# Reshaping a minibinder against cytidine deaminase

The target is cytidine deaminase from a Nitrospirota bacterium, and the binder is a helical protein of 66 residues. All structures are computed, as is every verdict on whether a change strengthens, weakens or preserves binding; nothing is measured.

Target sequence: MSELLVLIKAAQEALGFSQPRYSNFSVGVAVQTESGRVYKGSNFENPSLMMSLCAEKVAILKALSEVKEDIKKILILSQEDEYCYPCGSCRQFIYEFCPQAEIYLYSSKGIKKYTIEELLPHAFKR

Starting design: GERRERLREDAEFFREVILLILEEAGGLSPEEAREVADRGARALEDHDTMDAAVFAAAEYLEELRQ

The two are predicted to dock like this:
């Protein structure tokens, strides 16, 4: 079975636990470490925000808290069945903590694959 | 003032969410998880951004992993 299929299922499971009280926009993320461990996250929203905690950050924080391994794959999907690109804040977070990860965006139309450098090129253009 | 009260409320939200996440993962002692959450919450109060909070928490997590 493809590792991507495992990540898609994990992200879909995470999507079911999303708590987007105000935006009604659910995101699910699965991250995979170099040994194959999978961590999943969904978004949280705060009424004063601005300050939602993105699903990407949730999944990455879980991995960082448990293992001393590089995160190699990040798969993102949303309730809307559209490609869900990480926001600028999450791109910067991925750059800092998961710089080697392959980033996958899933929809029923297929999978898009990026490196963080492709999504955050200003890090090279200072 | 109202801004400082809002920051305090946001910091409490941050602590609660981070503790929930870290408890689910299970890799830290309760004391470690509280310190990660406190580091992020303090950064949120000092810099008034979620980015500062999340980065501070993640940096401390990497420190603990060494």
């Amino acid at each position: 079975m493809s590792e991507l299929l495992v990540l898609i299922k994990a992200a879909q499971e995470a999507l079911g636990f999303s708590q987007p009280r105000y935006s009604n926009f659910s995101v699910g993320v699965a991250v995979q470490t170099e040994s194959g461990r999978v961590y999943k996250g969904s978004n949280f929203e705060n009424p004063s925000l601005m300050m939602s905690l993105c699903a990407e950050k949730v999944a990455i924080l879980k991995a960082l808290s448990e293992v001393k391994e590089d995160i190699k794959k990040i798969l993102i999907l949303s309730q809307e069945d559209e490609y869900c690109y990480p926001c600028g804040s999450c791109r910067q977070f991925i750059y800092e903590f998961c710089p080697q990860a392959e980033i996958y965006l899933y929809s029923s139309k297929g999978i898009k694959k990026y490196t963080i450098e492709e999504l955050l090129p200003h890090a090279f253009k200072r | 003032g109202e801004r400082r009260e809002r920051l305090r409320e946001d910091a409490e939200f941050f602590r609660e969410v981070i503790l929930l996440i870290l408890e689910e993962a299970g890799g830290l002692s309760p004391e470690e998880a509280r310190e990660v959450a406190d580091r992020g919450a303090r950064a949120l109060e000092d810099h008034d951004t979620m980015d500062a909070a999340v980065f501070a928490a993640a940096e401390y997590l990497e420190e603990l992993r060494q």

The binder meets the target mainly through helices 1 and 3. On helix 1, F13, V17 and L20 cover target F44, E45 and N46, while I21, E24 and A25 gather around target K62. On helix 3, D51 forms a salt bridge with target K57, and V54, F55 and A58 lie against target F93. Further along, binder L61 and R65 reach target L64 and its neighbors. Each mutant is made from the current lead, initially this design, and compared with it.

## 1. L44I

Scored against the current lead, L44I has equivalent predicted binding. Binder L44, on helix 2, only grazes target M51, and isoleucine makes no lasting contact, so little seems to be at stake here. The lead stands.

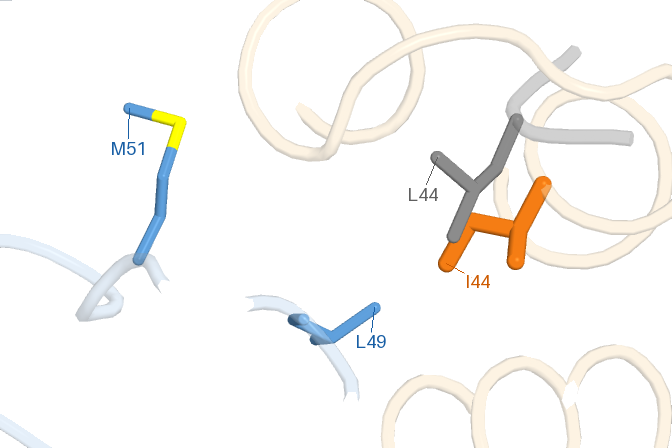
Binder L44I near target L49 and M51, with the old side chain gray, the new one orange and target residues blue. These views use one predicted model apiece and draw its polar contacts as dashes; a bond that most other predictions lack is treated as absent in the text.

## 2. E24R and D51Y

This mutant is expected to lose a great deal of affinity and is dropped. Binder E24 and D51 pair with target K62 and K57, respectively, and D51 also hydrogen-bonds to target S89. R24 finds no stable partner, while Y51 rests on target Q92 and F93, which binder F55 no longer reaches. Removing both salt bridges is a plausible cause, though the changes cannot be separated.

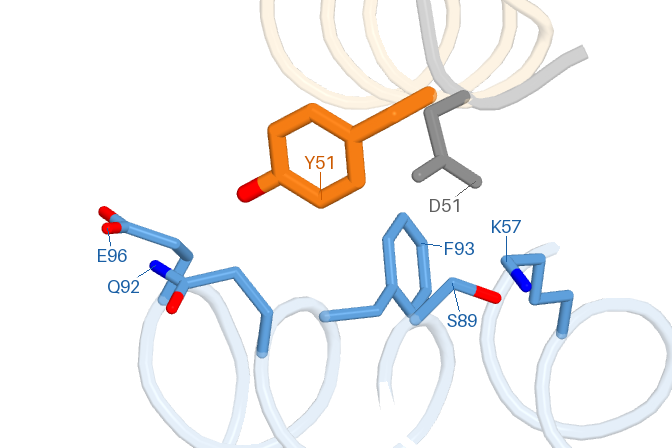
Binder D51Y with target K57, S89, Q92 and F93.

## 3. A25L

A25L is modelled as about as good a binder as the current lead. On helix 1, leucine keeps alanine's contact with target K62 and adds E66. Extra hydrocarbon beside these charged residues apparently earns little, and A25 stays.

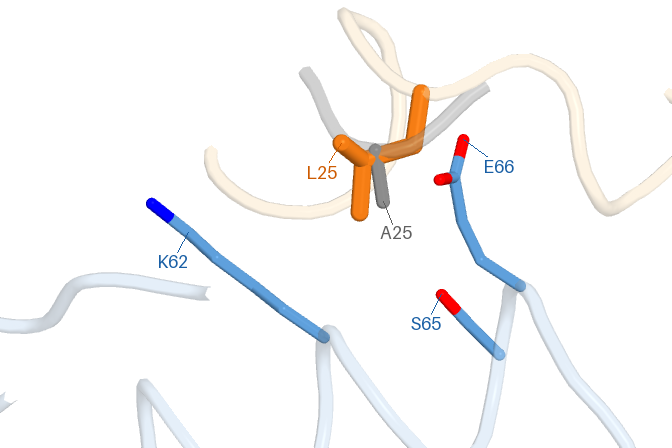
Binder A25L beside target K62, S65 and E66.

## 4. I18M and V54F

With I18M and V54F, the binder is predicted to bind less readily. M18 settles against target L61, which I18 only brushes. F54 keeps valine's contacts with target K57 and F93 and adds L53 and L61, but binder L20 leaves target F44. The larger ring may shift helix 1, although neither change is tested alone. Both are discarded.

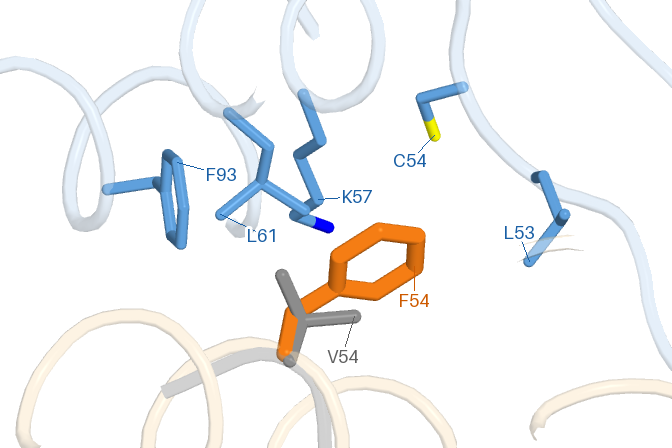
Binder V54F among target L53, K57, L61 and F93.

## 5. E24Q and T49S

Against the current lead, this mutant's computed binding is better. Q24 replaces the salt bridge to target K62 with a hydrogen bond and close side-chain contact, so a neutral polar partner evidently can serve this lysine. In a binder loop, S49 gives up threonine's faint touch on target M51. Binder L61 also gains contact with target L61. Credit cannot be divided, and both changes enter the lead.

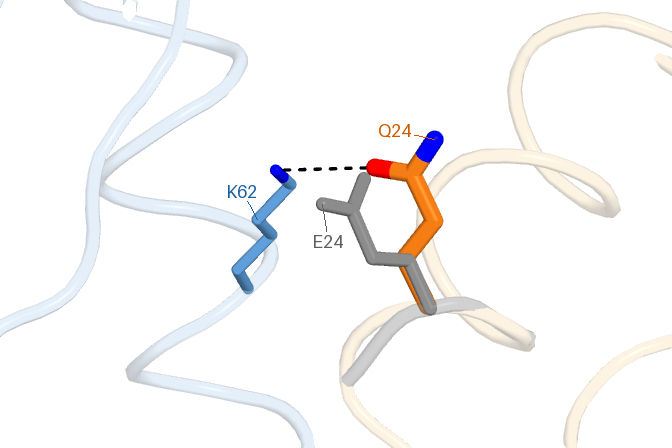
Binder E24Q next to target K62.

## 6. E59Y

E59Y is expected to gain affinity for the target. Binder E59, on helix 3, touches target F97 but sits close to the like charge of target E96. Tyrosine lies against both and hydrogen-bonds to E96, probably turning a repulsion into an attraction. Y59 is carried forward.

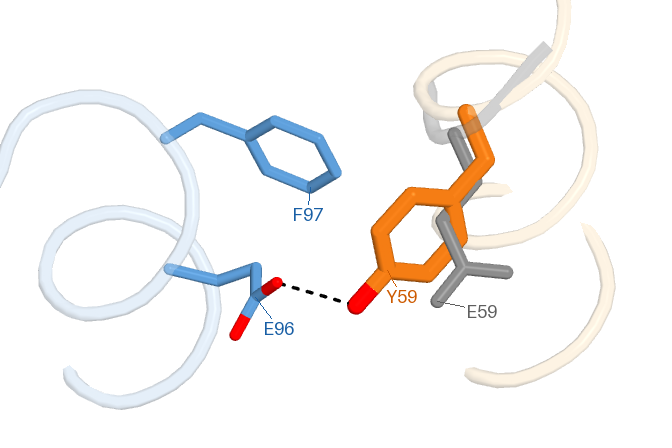
Binder E59Y with target E96 and F97.

## 7. E62D

E62D is predicted to be a worse binder than the current lead. Binder E62 leans on target F97, whereas aspartate, one methylene shorter, only skims it and target L64 and K68. The charge is the same, which suggests that reach matters. E62 stays.

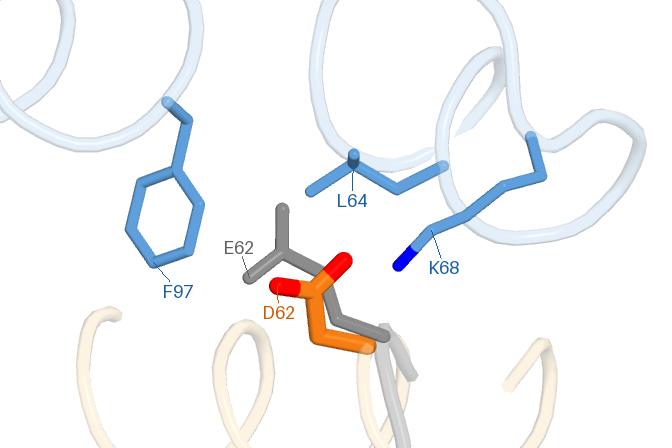
Binder E62D near target L64, K68 and F97.

## 8. Q24N and E62G

Carrying these changes, the binder is expected to bind less readily. N24 loses glutamine's hydrogen bond to target K62 and merely brushes target E66. G62 has no side chain to offer target F97, and glycine tends to destabilize helices. Either shortening could account for the loss, and neither is kept.

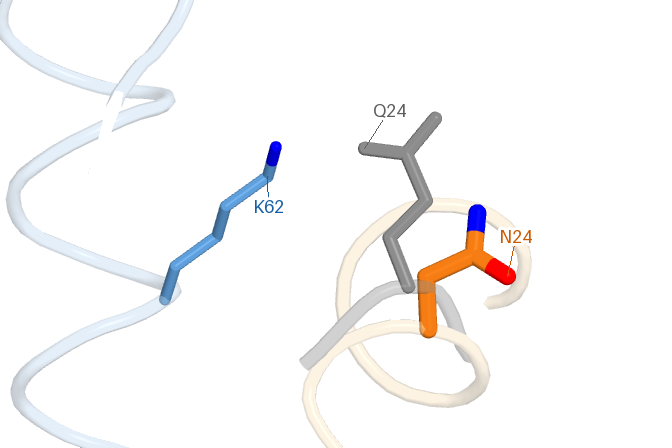
Binder Q24N beside target K62.

## 9. D51N and L61A

The computed binding of this mutant is far worse than the current lead's. Asparagine resembles aspartate in shape but lacks its charge, and binder N51 loses the salt bridge to target K57 and the hydrogen bond to S89. Binder A61 retains target S65 but falls short of target L61 and L64. A polar anchor and a hydrophobic contact vanish together, so their shares are unknown. The lead is unchanged.

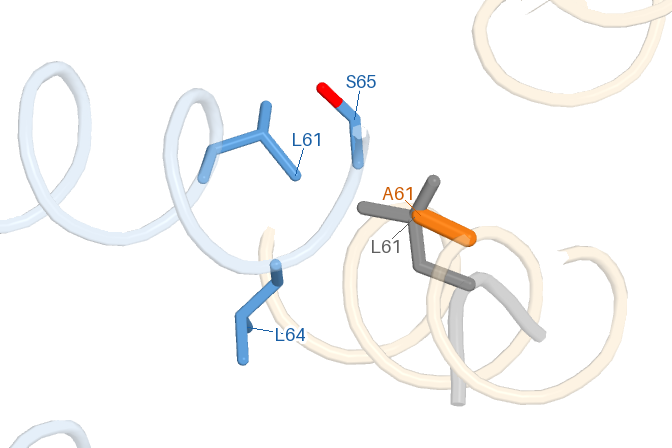
Binder L61A facing target L61, L64 and S65.

## 10. I21D and D51H

This mutant is predicted to lose much of its affinity and is set aside. It cannot be placed reliably on the target, so its contacts are unknown. In the current lead, I21 nestles among target F44, V58, L61 and K62, a largely nonpolar setting likely to penalize aspartate. H51 also removes the negative charge facing target K57.

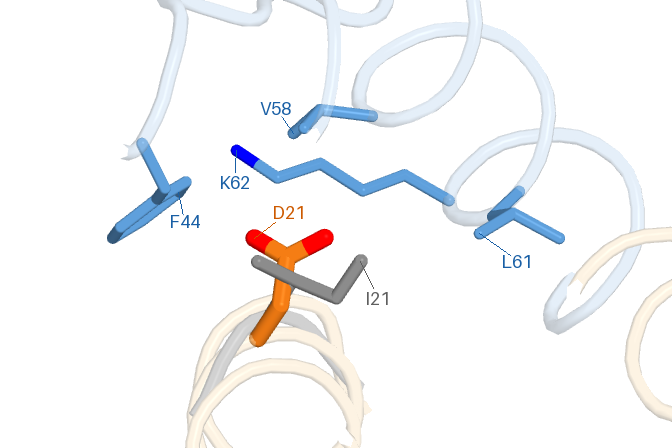
Binder I21D, laid onto the earlier design's pose, with target F44, V58, L61 and K62.

## 11. L61I

L61I is modelled as a better binder than the current lead and replaces it. On helix 3, isoleucine keeps leucine's contacts with target L64 and S65 but loses target L61. The contacts alone do not explain the gain; the different branching may simply fit better.

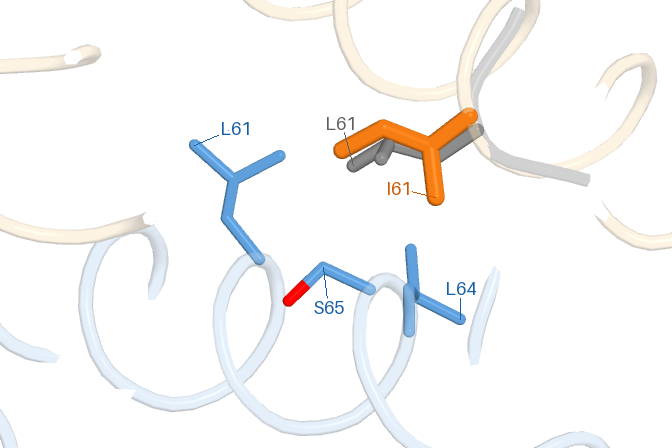
Binder L61I with target L61, L64 and S65.

## 12. I18W and Q24D

With this pair, the binder is predicted to bind far less readily, and no dependable bound arrangement emerges. Binder I18 sits just at the edge of target L53 and L61, where tryptophan may be too bulky. D24 could complement the charge of target K62 but, like asparagine, may be too short. Both explanations are tentative, and the lead stands.

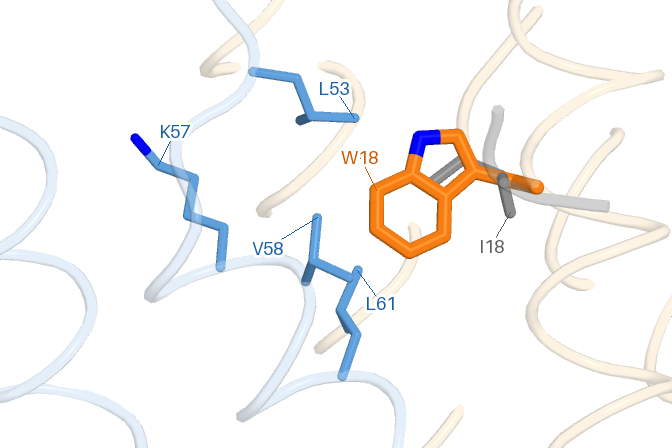
Binder I18W near target L53, K57, V58 and L61.

## 13. F55L

F55L scores about level with the current lead in predicted binding. Binder F55 spans target Q92, F93, E96 and F97, while leucine holds only the two phenylalanines. That hydrophobic contact seems to be the useful part, with no need for an aromatic ring. F55 is retained.

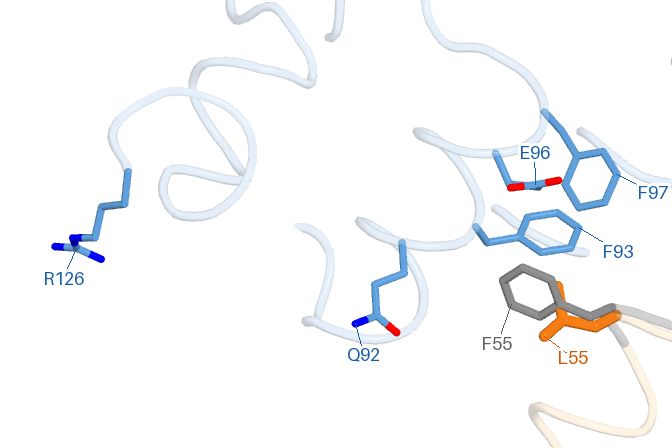
Binder F55L against target Q92, F93, E96 and F97.

## 14. D10E and F13W

This mutant is expected to gain affinity. On helix 1, E10 keeps aspartate's contact with target M51 but loses its hydrogen bond to N46. W13 covers target F44, E45 and N46, as phenylalanine does, and extends to L49, M51 and S52. The broader ring is a plausible source of the gain, though it is not tested alone. Both changes join the lead.

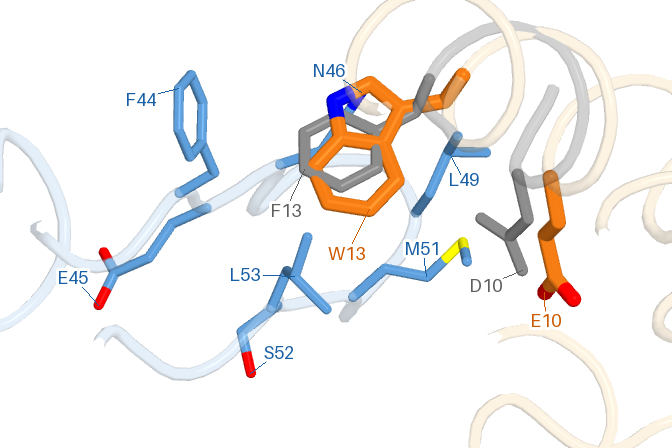
Binder F13W and D10E with target F44, E45, N46, L49, M51 and S52.

## 15. E10M and R65D

This mutant is predicted to bind as well as the current lead. Binder M10 touches target L49 as well as M51. Binder R65, by now hydrogen-bonded to the backbone of target E66, becomes an aspartate that hardly reaches target K68. The effects may both be small or may cancel. Neither change is adopted.

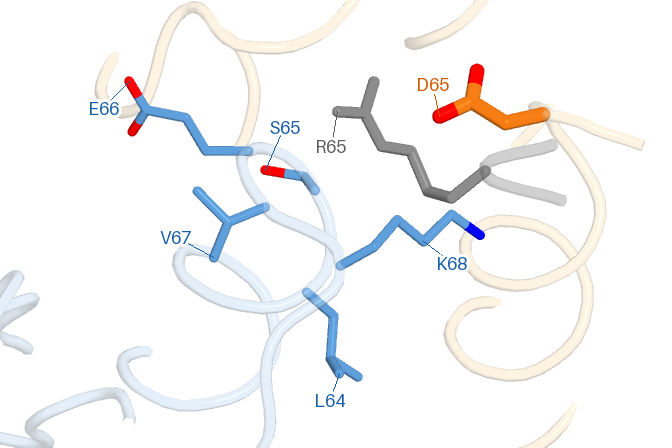
Binder R65D near target E66, V67 and K68.

## 16. L44P and E62I

With L44P and E62I, the binder is expected to bind less readily. Binder I62 still touches target F97, and P44 loses only a glancing contact with target M51. However, binder W13 slips off target F44, E45 and L49, while gaining a hydrogen bond to the M51 backbone. Proline may distort helix 2 and disturb helix 1, but isoleucine could also contribute. The lead stands.

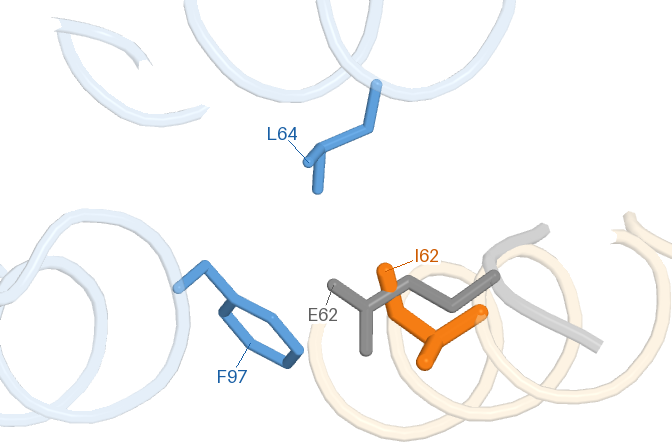
Binder E62I beside target L64 and F97.

## 17. E10L and V17Y

Computed binding for this mutant is far worse than for the current lead. Binder L10 meets target L49 and M51, much as methionine does. Y17 adds target L53 to valine's contact with F44, but binder W13 loses target E45 and M51, and binder L20 loses F44. Tyrosine may crowd out its neighbors, although its effect is not isolated. Both changes are dropped.

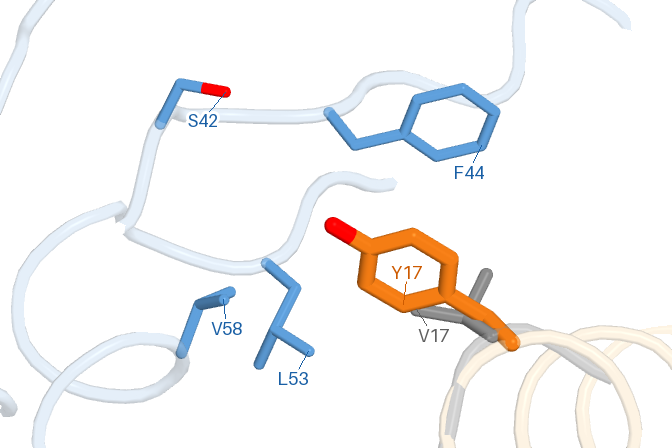
Binder V17Y with target S42, F44, L53 and V58.

## The resulting design and what the target favors

The best design is mutant 14, which carries D10E, F13W, E24Q, T49S, E59Y and L61I. Its predicted binding is far better than the starting design's, and its interface is modelled with confidence.

Final design: GERRERLREEAEWFREVILLILEQAGGLSPEEAREVADRGARALEDHDSMDAAVFAAAYYIEELRQ

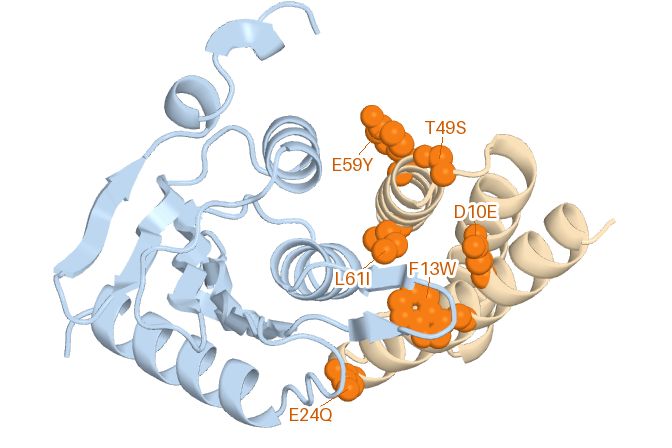
The whole final complex, with the target pale blue, the binder pale orange and side chains that differ from the start as orange spheres.

On helix 1, the predictions favor a broad aromatic at binder position 13 and aliphatic residues at 17, 20 and 21 around target F44. Position 24 appears to suit a long polar side chain, such as glutamine, that can hydrogen-bond to target K62.

On helix 3, they favor keeping D51 opposite target K57 and S89. Every mutant replacing it fares far worse, though each carries a second change. Target F93 and F97 call for nonpolar cover from binder positions 54, 55 and 58, with phenylalanine or leucine serving at 55. Tyrosine is favored at 59 beside target E96, isoleucine at 61 against target L64, and glutamate at 62 against target F97.

The predictions discourage an acid beside target E96 and a shorter side chain at binder position 62. On the less certain evidence of paired changes, they also discourage charge at 21, short side chains at 24, proline in helix 2, and large rings at 17, 18 or 54. Added contact alone is a poor guide, especially when neighboring residues lose theirs.